Side chain edits in a minibinder against a Streptomyces DUF756 protein

A proline in a target loop, with a tyrosine beside it, is the landmark of this site. Around it lie glycine-rich loops and strands studded with glutamates. The target is a DUF756 domain-containing protein from Streptomyces, possibly just one domain of it, and the binder is a helical miniprotein of 77 residues. All structures and outcomes here are computed, and none has been measured in an experiment.

Target sequence: MTDADGGSVARMRVTNRGTDSLELILEPYGSDHWLRPRETFVVVAYGFGDADPFEVEHEPAVVTVHLGGHGHVTDVRGDGVACAHGRPETCEETPV

Starting binder: SAAYRAKIGYLLAMVLRLAGRSESRFIRLLAEALLREAERLGVDVEEGTRRFRALSREEKRRARREYRRIVEAVERQ

The predicted pose of the binder on its target:
């Protein structure tokens, strides 16, 4: 159990329930990630102190998550999801 | 590039709101780096935010790739 002064971890699940791929952008890192239909990623934030851990902006086919601190994206198993580096969604590679 | 300049202004607005409330060293160092970059580029925060939101998806992607160099530099600190 952690408290607000530095030990708290926040997790937010993002699920693409649409039929098209969804771009997930994590700021201020500037990383991008692709959610295929029915995929769920977990955005993890820590070190946010008194700031909101997440601030979410939605656009057609894009969700941007602004972190209040450090963070990263995992799949539901907790494995890190690699940044797409601007590549099209159809890439099956998972670079680290 | 005009898209990159816009993104700098947009992110500076967001990150400055966090800098006083966040416990993250990354956020504080990034705020400083964005201030220096905005000064170097002559970027206005309000105009940058407005221009950024008008960018196409592809323009935003290009700006994001260019911006990541700042993130990488901050992470090396």
């Amino acid at each position: 159990m952690t408290d607000a002064d530095g030990g708290s971890v926040a997790r937010m699940r993002v699920t693409n329930r649409g039929t098209d791929s969804l771009e997930l952008i994590l700021e201020p890192y500037g990383s991008d990630h692709w959610l295929r239909p029915r995929e769920t990623f977990v955005v993890v934030a820590y070190g946010f102190g008194d700031a909101d851990p997440f601030e979410v902006e939605h656009e057609p086919a894009v969700v941007t998550v602004h972190l209040g601190g450090h963070g990263h994206v995992t799949d539901v198993r907790g494995d890190g999801v690699a940044c797409a580096h601007g590549r099209p969604e159809t890439c099956e590679e998972t670079p680290v | 590039s005009a898209a990159y300049r816009a993104k700098i202004g947009y992110l500076l607005a967001m990150v400055l709101r966090l800098a006083g409330r966040s416990e993250s060293r990354f956020i504080r160092l990034l705020a400083e780096a964005l201030l220096r970059e905005a000064e170097r580029l002559g970027v206005d925060v309000e105009e940058g935010t407005r221009r950024f939101r008008a960018l196409s998806r592809e323009e935003k992607r290009r700006a994001r790739r260019e911006y990541r160099r700042i993130v990488e530099a901050v992470e090396r600190q």

The binder starts out touching the target through helix 1, the loop after it, and helices 2, 3 and 4. Each design is made from the running best and compared with it. Edits always refer to binder residues.

1. L18->I raises predicted affinity. Leucine and isoleucine at this helix 1 position both rest against the target's G68, so the contacts do not explain the gain. Glycine leaves its backbone exposed, and a side chain that branches nearer its own helix may fit that surface more neatly. This becomes the running best.

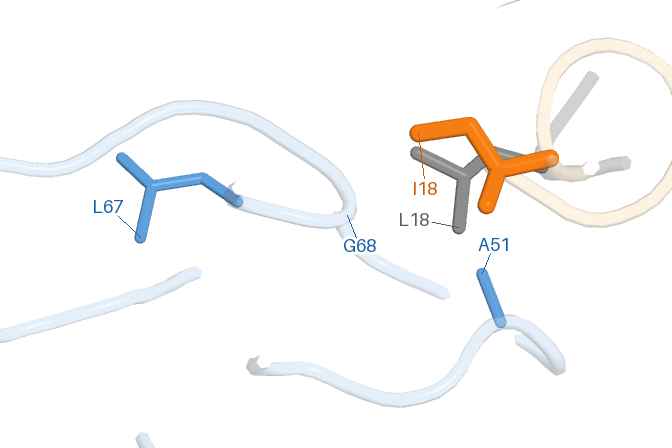
L18->I beside target A51, L67 and G68, with the old side chain gray, the new one orange and the target's residues blue. These views use one predicted model apiece and draw its polar contacts as dashes; the text goes by what most predictions agree on, which may be fewer bonds.

2. L11->H + I27->V + R64->M is far less likely to bind, by the model, and sits in a different pose. In helix 1, H11 hydrogen bonds to target E27, which leucine only lay against. The shorter V27 in helix 2 keeps target P28 but loses G68 and G69. In helix 4, M64 touches target G30 and S31 but cannot replace arginine's salt bridge to target E23. Any of these could contribute, and none is kept.

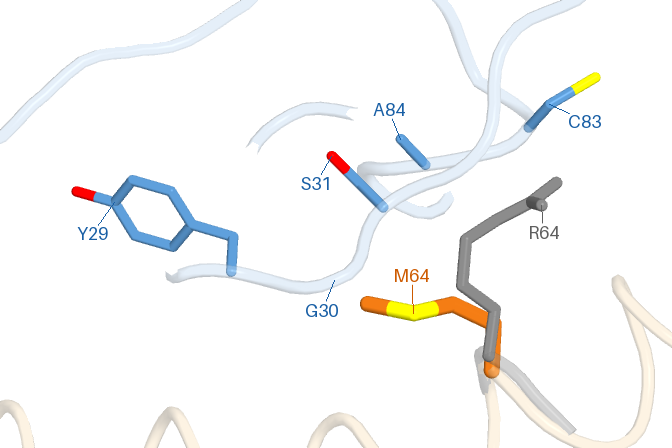
R64->M near target Y29, G30 and S31, with the old binder laid onto the new pose.

3. With R17->V, predicted affinity falls sharply, and the model cannot place the binder with confidence. R17 reaches from helix 1 to form a salt bridge with target E55. Valine is short, uncharged and a poorer helix former, so losing that charge pair is a plausible cause, perhaps along with a less stable helix.

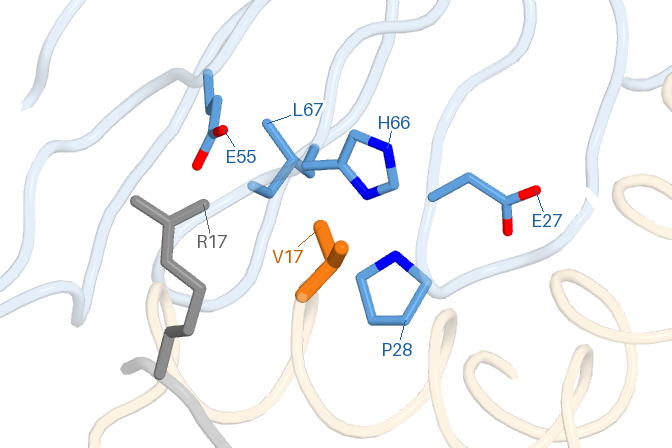
R17->V near target E55 and H66, with the variant laid onto the earlier pose.

4. L11->E + I27->V + K60->F also makes binding much less likely in the model, leaving no reliable pose. Judging from the old contacts, E11 would put a negative charge beside target E27, and F60 in helix 4 gives up a salt bridge to target E59. V27 again shortens a side chain that spanned target P28, G68 and G69. Their effects cannot be separated.

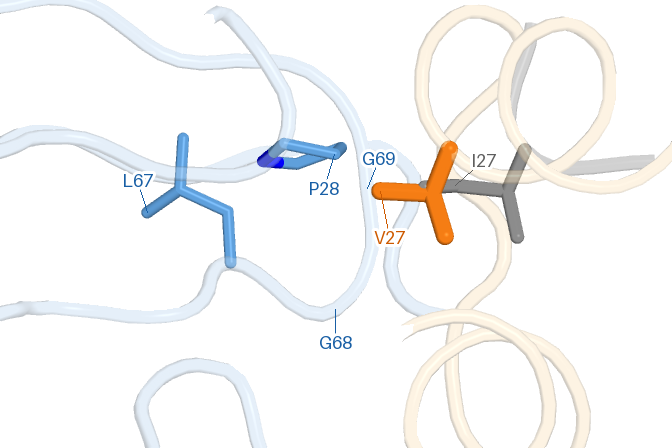
I27->V near target P28, G68 and G69, with the variant laid onto the earlier pose.

5. For Y10->K + E23->F, predicted affinity drops steeply and the placement is uncertain. Y10 in helix 1 had hydrogen bonded to target E57 and H66 and leaned on the histidine. The binder's E23, in the loop, had paired its backbone with target G47 and touched G49. Phenylalanine could in principle keep a backbone bond, so the old contacts do not settle which edit hurts.

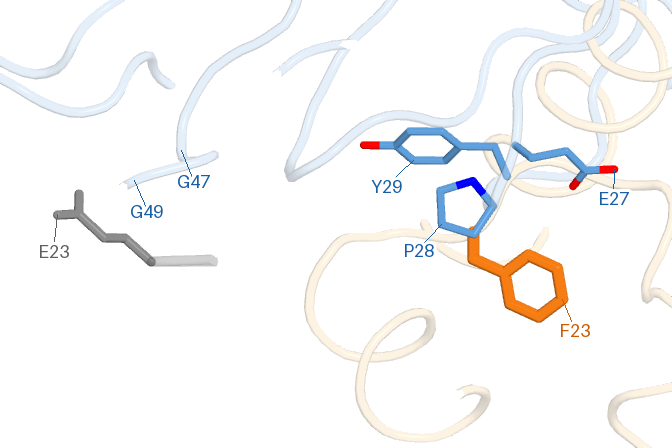
E23->F near target G47 and G49, with the variant laid onto the earlier pose.

6. V71->Y leaves the binder far less likely to bind, by the model. Either residue at this helix 4 position meets target Y29, but with tyrosine the binder's R68 loses its contact with target G30. The larger ring may nudge the helix away, although that is a small change for so large a fall.

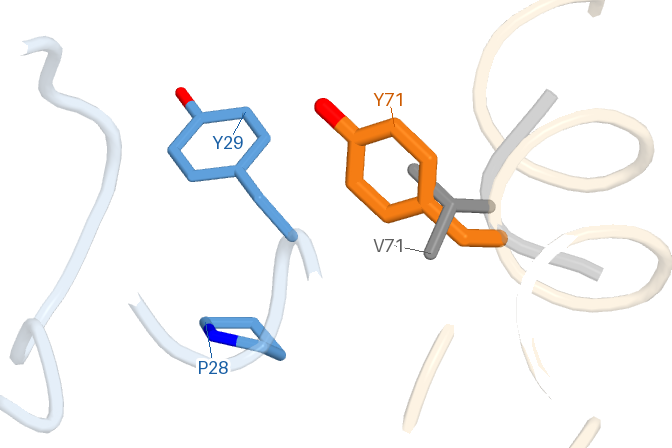
V71->Y beside target P28 and Y29.

7. Y10->L + L30->Y brings a large fall in predicted affinity. L10 has no lasting contact with the target, so the hydrogen bonds to target E57 and H66 go. Y30 in helix 2 still lies against target P28 and now bonds to its backbone, while the binder's Y67 switches from that backbone to target E27. The new bond thus seems to displace an existing one.

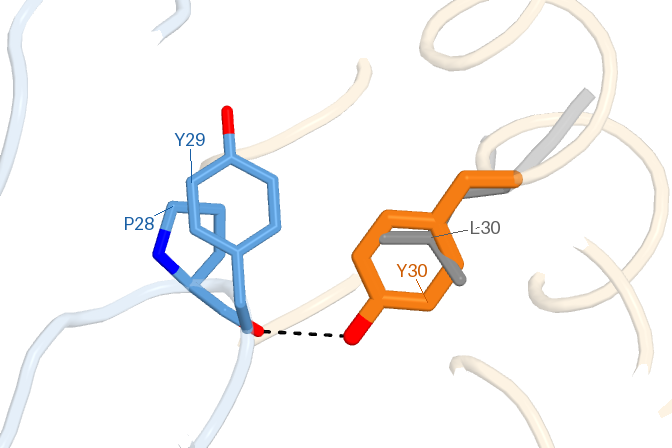
L30->Y beside target P28 and Y29, with the old binder laid onto the new pose.

8. K60->R keeps the charge, yet predicted affinity falls a long way. Lysine paired with target E59, whereas arginine pairs with E57, and the pose shifts. Helix 1 gains contacts with target P28 and Y29, while binder M14 leaves target H66 and binder I18 leaves target G68. Among so many glutamates, a longer basic side chain can apparently find another partner and pull the binder with it.

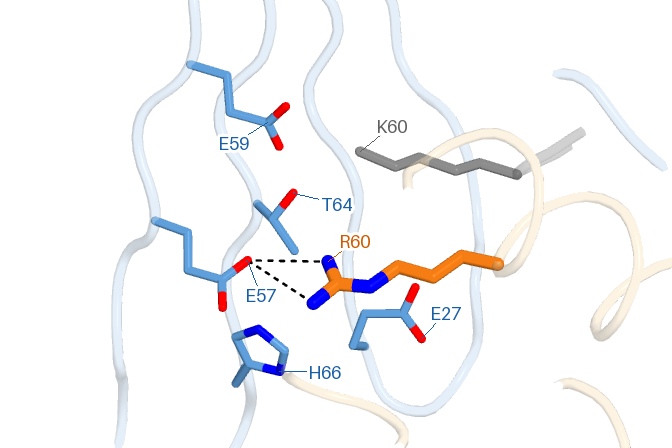
K60->R among target E57, E59, T64 and H66.

9. The model rates M14->L much less likely to bind. Methionine in helix 1 lay against target H66, but leucine meets P28 in a shifted pose. Binder Y10 loses its hydrogen bond to target H66, I18 comes off target G68, and K60 parts from target E59. Staying engaged with the histidine may help hold this helix in place.

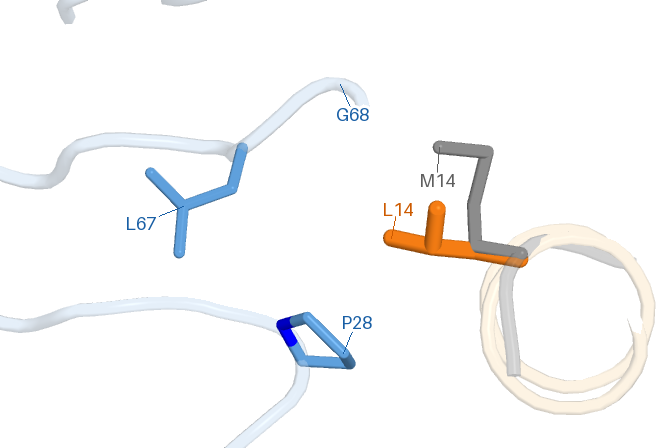
M14->L near target P28, L67 and G68, with the old binder laid onto the new pose.

10. Predicted affinity is far lower for E23->R + R64->H + Y67->H. The binder's R23 no longer holds target G47 or G49. H64 bonds to the backbone of target G30 but loses the salt bridge to target E23 and the contact with I25. H67 keeps tyrosine's bond to the target P28 backbone without its packing against P28 and G30. Both the loop and helix 4 give something up, so no one edit can be blamed.

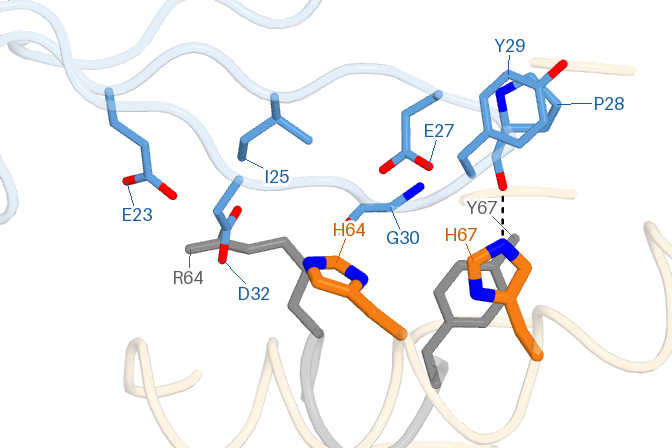
R64->H + Y67->H near target E23, I25, P28 and G30.

11. L30->Y, this time alone, sharply lowers predicted affinity. Tyrosine touches target Y29 as well as P28, but binder R68 loses its bond to the target Y29 backbone and its contact with G30. As in design 7, a bulkier residue in helix 2 appears to disturb how helix 4 meets the same loop. This edit could be enough to account for that earlier result.

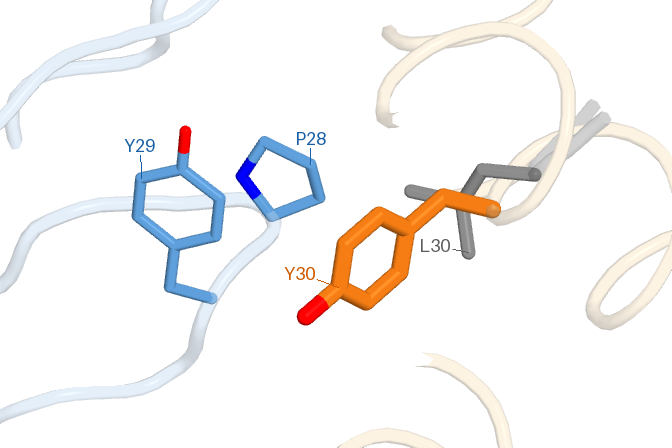
L30->Y beside target P28 and Y29.

12. I18->L + R57->W + R68->I is much less likely to bind, according to the model. L18 touches target P28, G68 and G69, though design 1 favored isoleucine here. In helix 4, W57 lies against target E59 and V62 but forfeits the salt bridge to target E23. I68 stays on target G30 without the bond to the Y29 backbone. Nonpolar packing seems a poor substitute for what these arginines did.

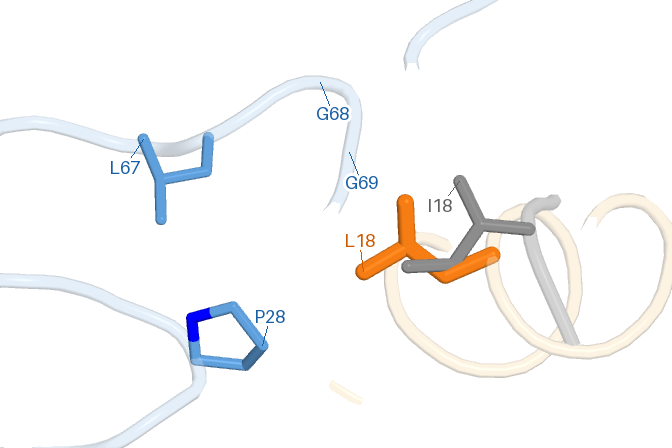
I18->L near target P28, G68 and G69, with the old binder laid onto the new pose.

13. With Y10->F + I18->V + R57->M, predicted affinity falls heavily and the pose shifts. F10, lacking the hydroxyl, moves from target E57 and H66 to P28, and V18 makes no consistent contact. M57 exchanges the salt bridge with target E23 for packing against E55 and H66. Binder R68 also lets go of target Y29 and G30. With the whole binder displaced, this says little about any single edit.

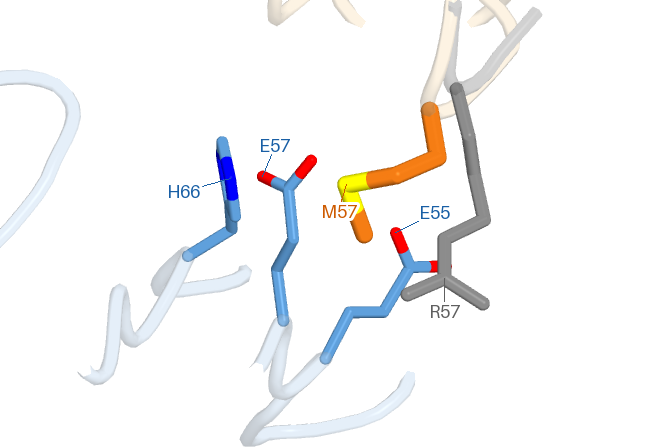
R57->M near target E55, E57 and H66, with the old binder laid onto the new pose.

14. K7->H + R21->H makes predicted binding far less likely. Early in helix 1, H7 only grazes target E27, where lysine had a salt bridge. At the other end, R21 had paired its backbone with target D50 and lain along D50 and A51. H21 turns to target F48 and G68 instead, and its new hydrogen bonds apparently do not make up for what the two edits remove.

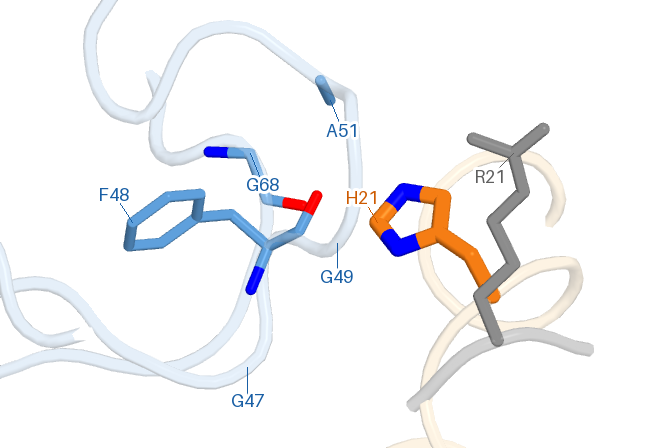
R21->H near target F48, A51 and G68, with the old binder laid onto the new pose.

15. For I18->V + E23->K, predicted affinity rises. V18 touches target A51 as well as G68, and binder R21 gains a backbone bond to target A51. K23 keeps the backbone bond to target G47 and the contact with G49. The smaller valine may let helix 1 settle closer, and lysine may suit an acidic target, but neither is tested alone. Both edits enter the running best.

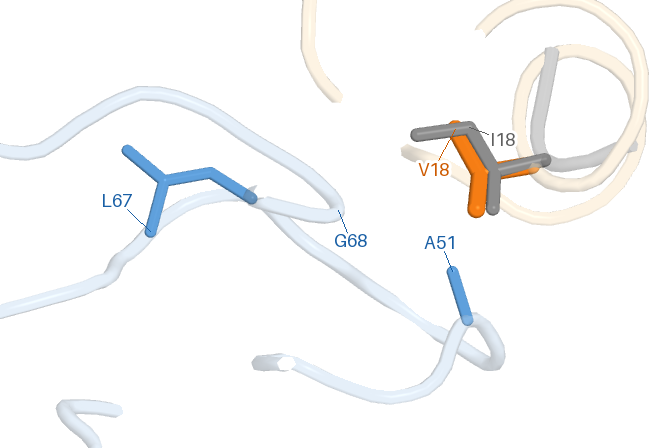
I18->V beside target A51, L67 and G68.

16. V18->R + R21->S + V43->I sends predicted affinity far down, with no trustworthy pose. R18 puts a long, charged side chain where valine fitted against target A51 and G68. S21 removes most of the side chain that lay along target D50 and A51. Binder V43, in a loop, had no regular target contact, so the helix 1 edits are the likelier causes.

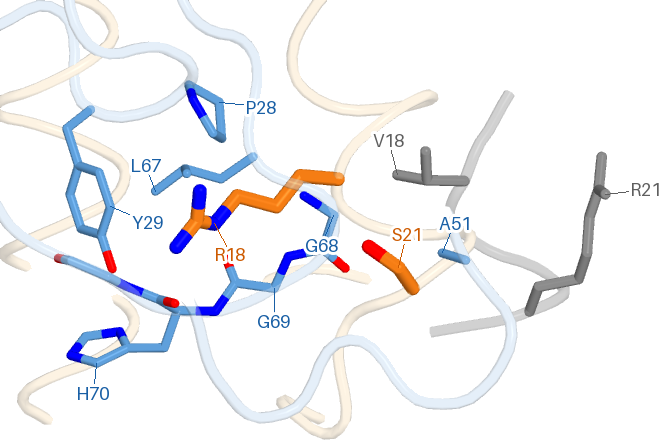
V18->R + R21->S near target A51, G68 and G69, with the variant laid onto the earlier pose.

17. K7->Y + M14->D + K23->E is more likely to bind, by the model. Y7 replaces the salt bridge to target E27 with a hydrogen bond and packing. D14 stays against target H66, unlike the leucine of design 9, and adds a hydrogen bond to it. The restored binder E23 holds target G47 and G49 as lysine did. Meanwhile binder Y10 loses its bonds to target E57 and H66, and L11 moves from target E27 to P28. D14 may be taking over at the histidine, but the gain belongs to the set, which becomes the running best.

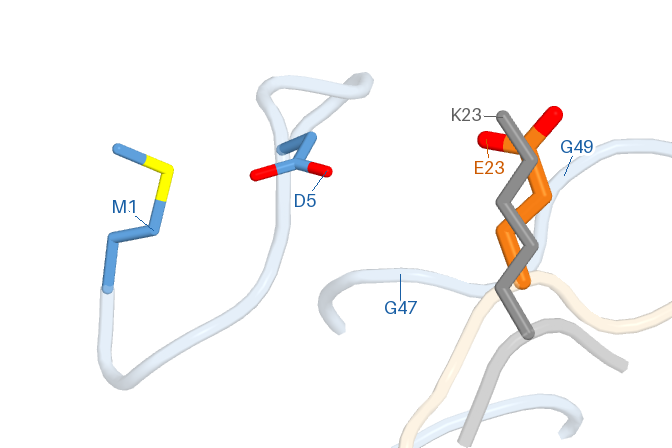
K23->E near target G47 and G49.

18. R21->K leaves predicted affinity about the same. Lysine keeps the backbone bond to target D50 and the packing along D50 and A51. A long, flexible basic side chain seems to serve here with or without arginine's guanidinium group. The running best keeps R21.

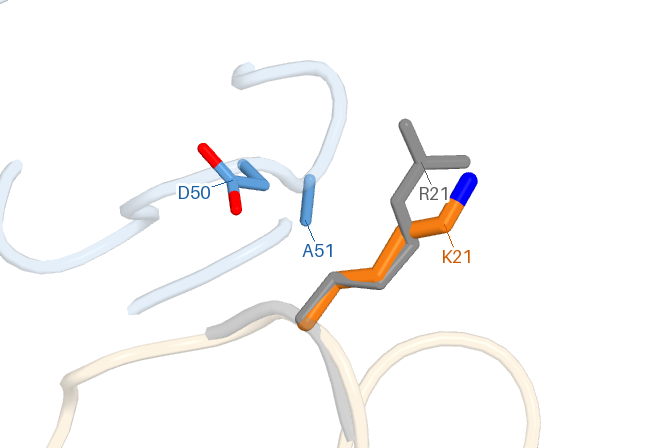
R21->K beside target D50 and A51.

The overall best is design 17, which carries K7->Y + M14->D + L18->V relative to the start. It is far more likely to bind than the starting design, by the model, and its interface is predicted with confidence.

Final binder: SAAYRAYIGYLLADVLRVAGRSESRFIRLLAEALLREAERLGVDVEEGTRRFRALSREEKRRARREYRRIVEAVERQ

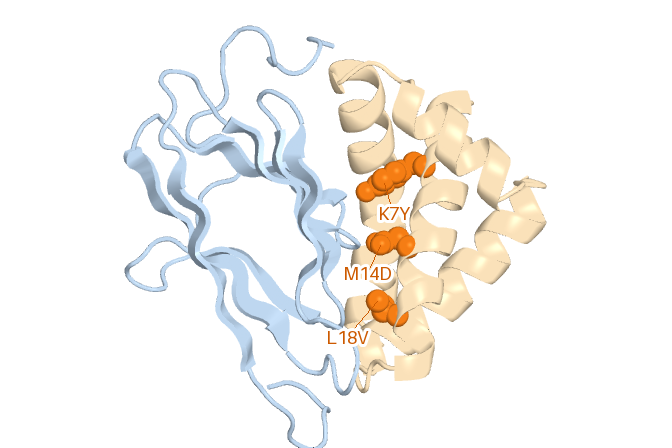
The final complex, with the target pale blue, the binder pale orange and the side chains that differ from the start as orange spheres.

For this target, the predictions favor basic side chains facing the acidic patches. Binder R17 pairs with target E55, R53 with E57 and R65 with E93. Binder R57, R61 and R64 gather at target E23, and R64 and R68 reach target D32. Of these, only R17 is edited alone, and every design replacing R57, R64 or R68 also changes other positions.

Around target P28 and Y29, the model prefers the existing fit of binder F26, L30, Y67 and V71. Against the glycine-rich loops, it favors a compact branched residue at binder position 18, isoleucine at 27, arginine or lysine at 21, and a loop whose backbone pairs with target G47. Glutamate and lysine at binder position 23 both preserve that pairing. The best design also offers hydrogen bonding partners to target E27 and H66, through binder Y7 and D14, an advantage seen only in combination.

The predictions argue against tyrosine at binder positions 30 and 71, and against trading the salt-bridging arginines for uncharged residues. Even mild edits such as M14->L and K60->R are best avoided here, since each shifts the modelled pose and comes with a large fall in predicted affinity.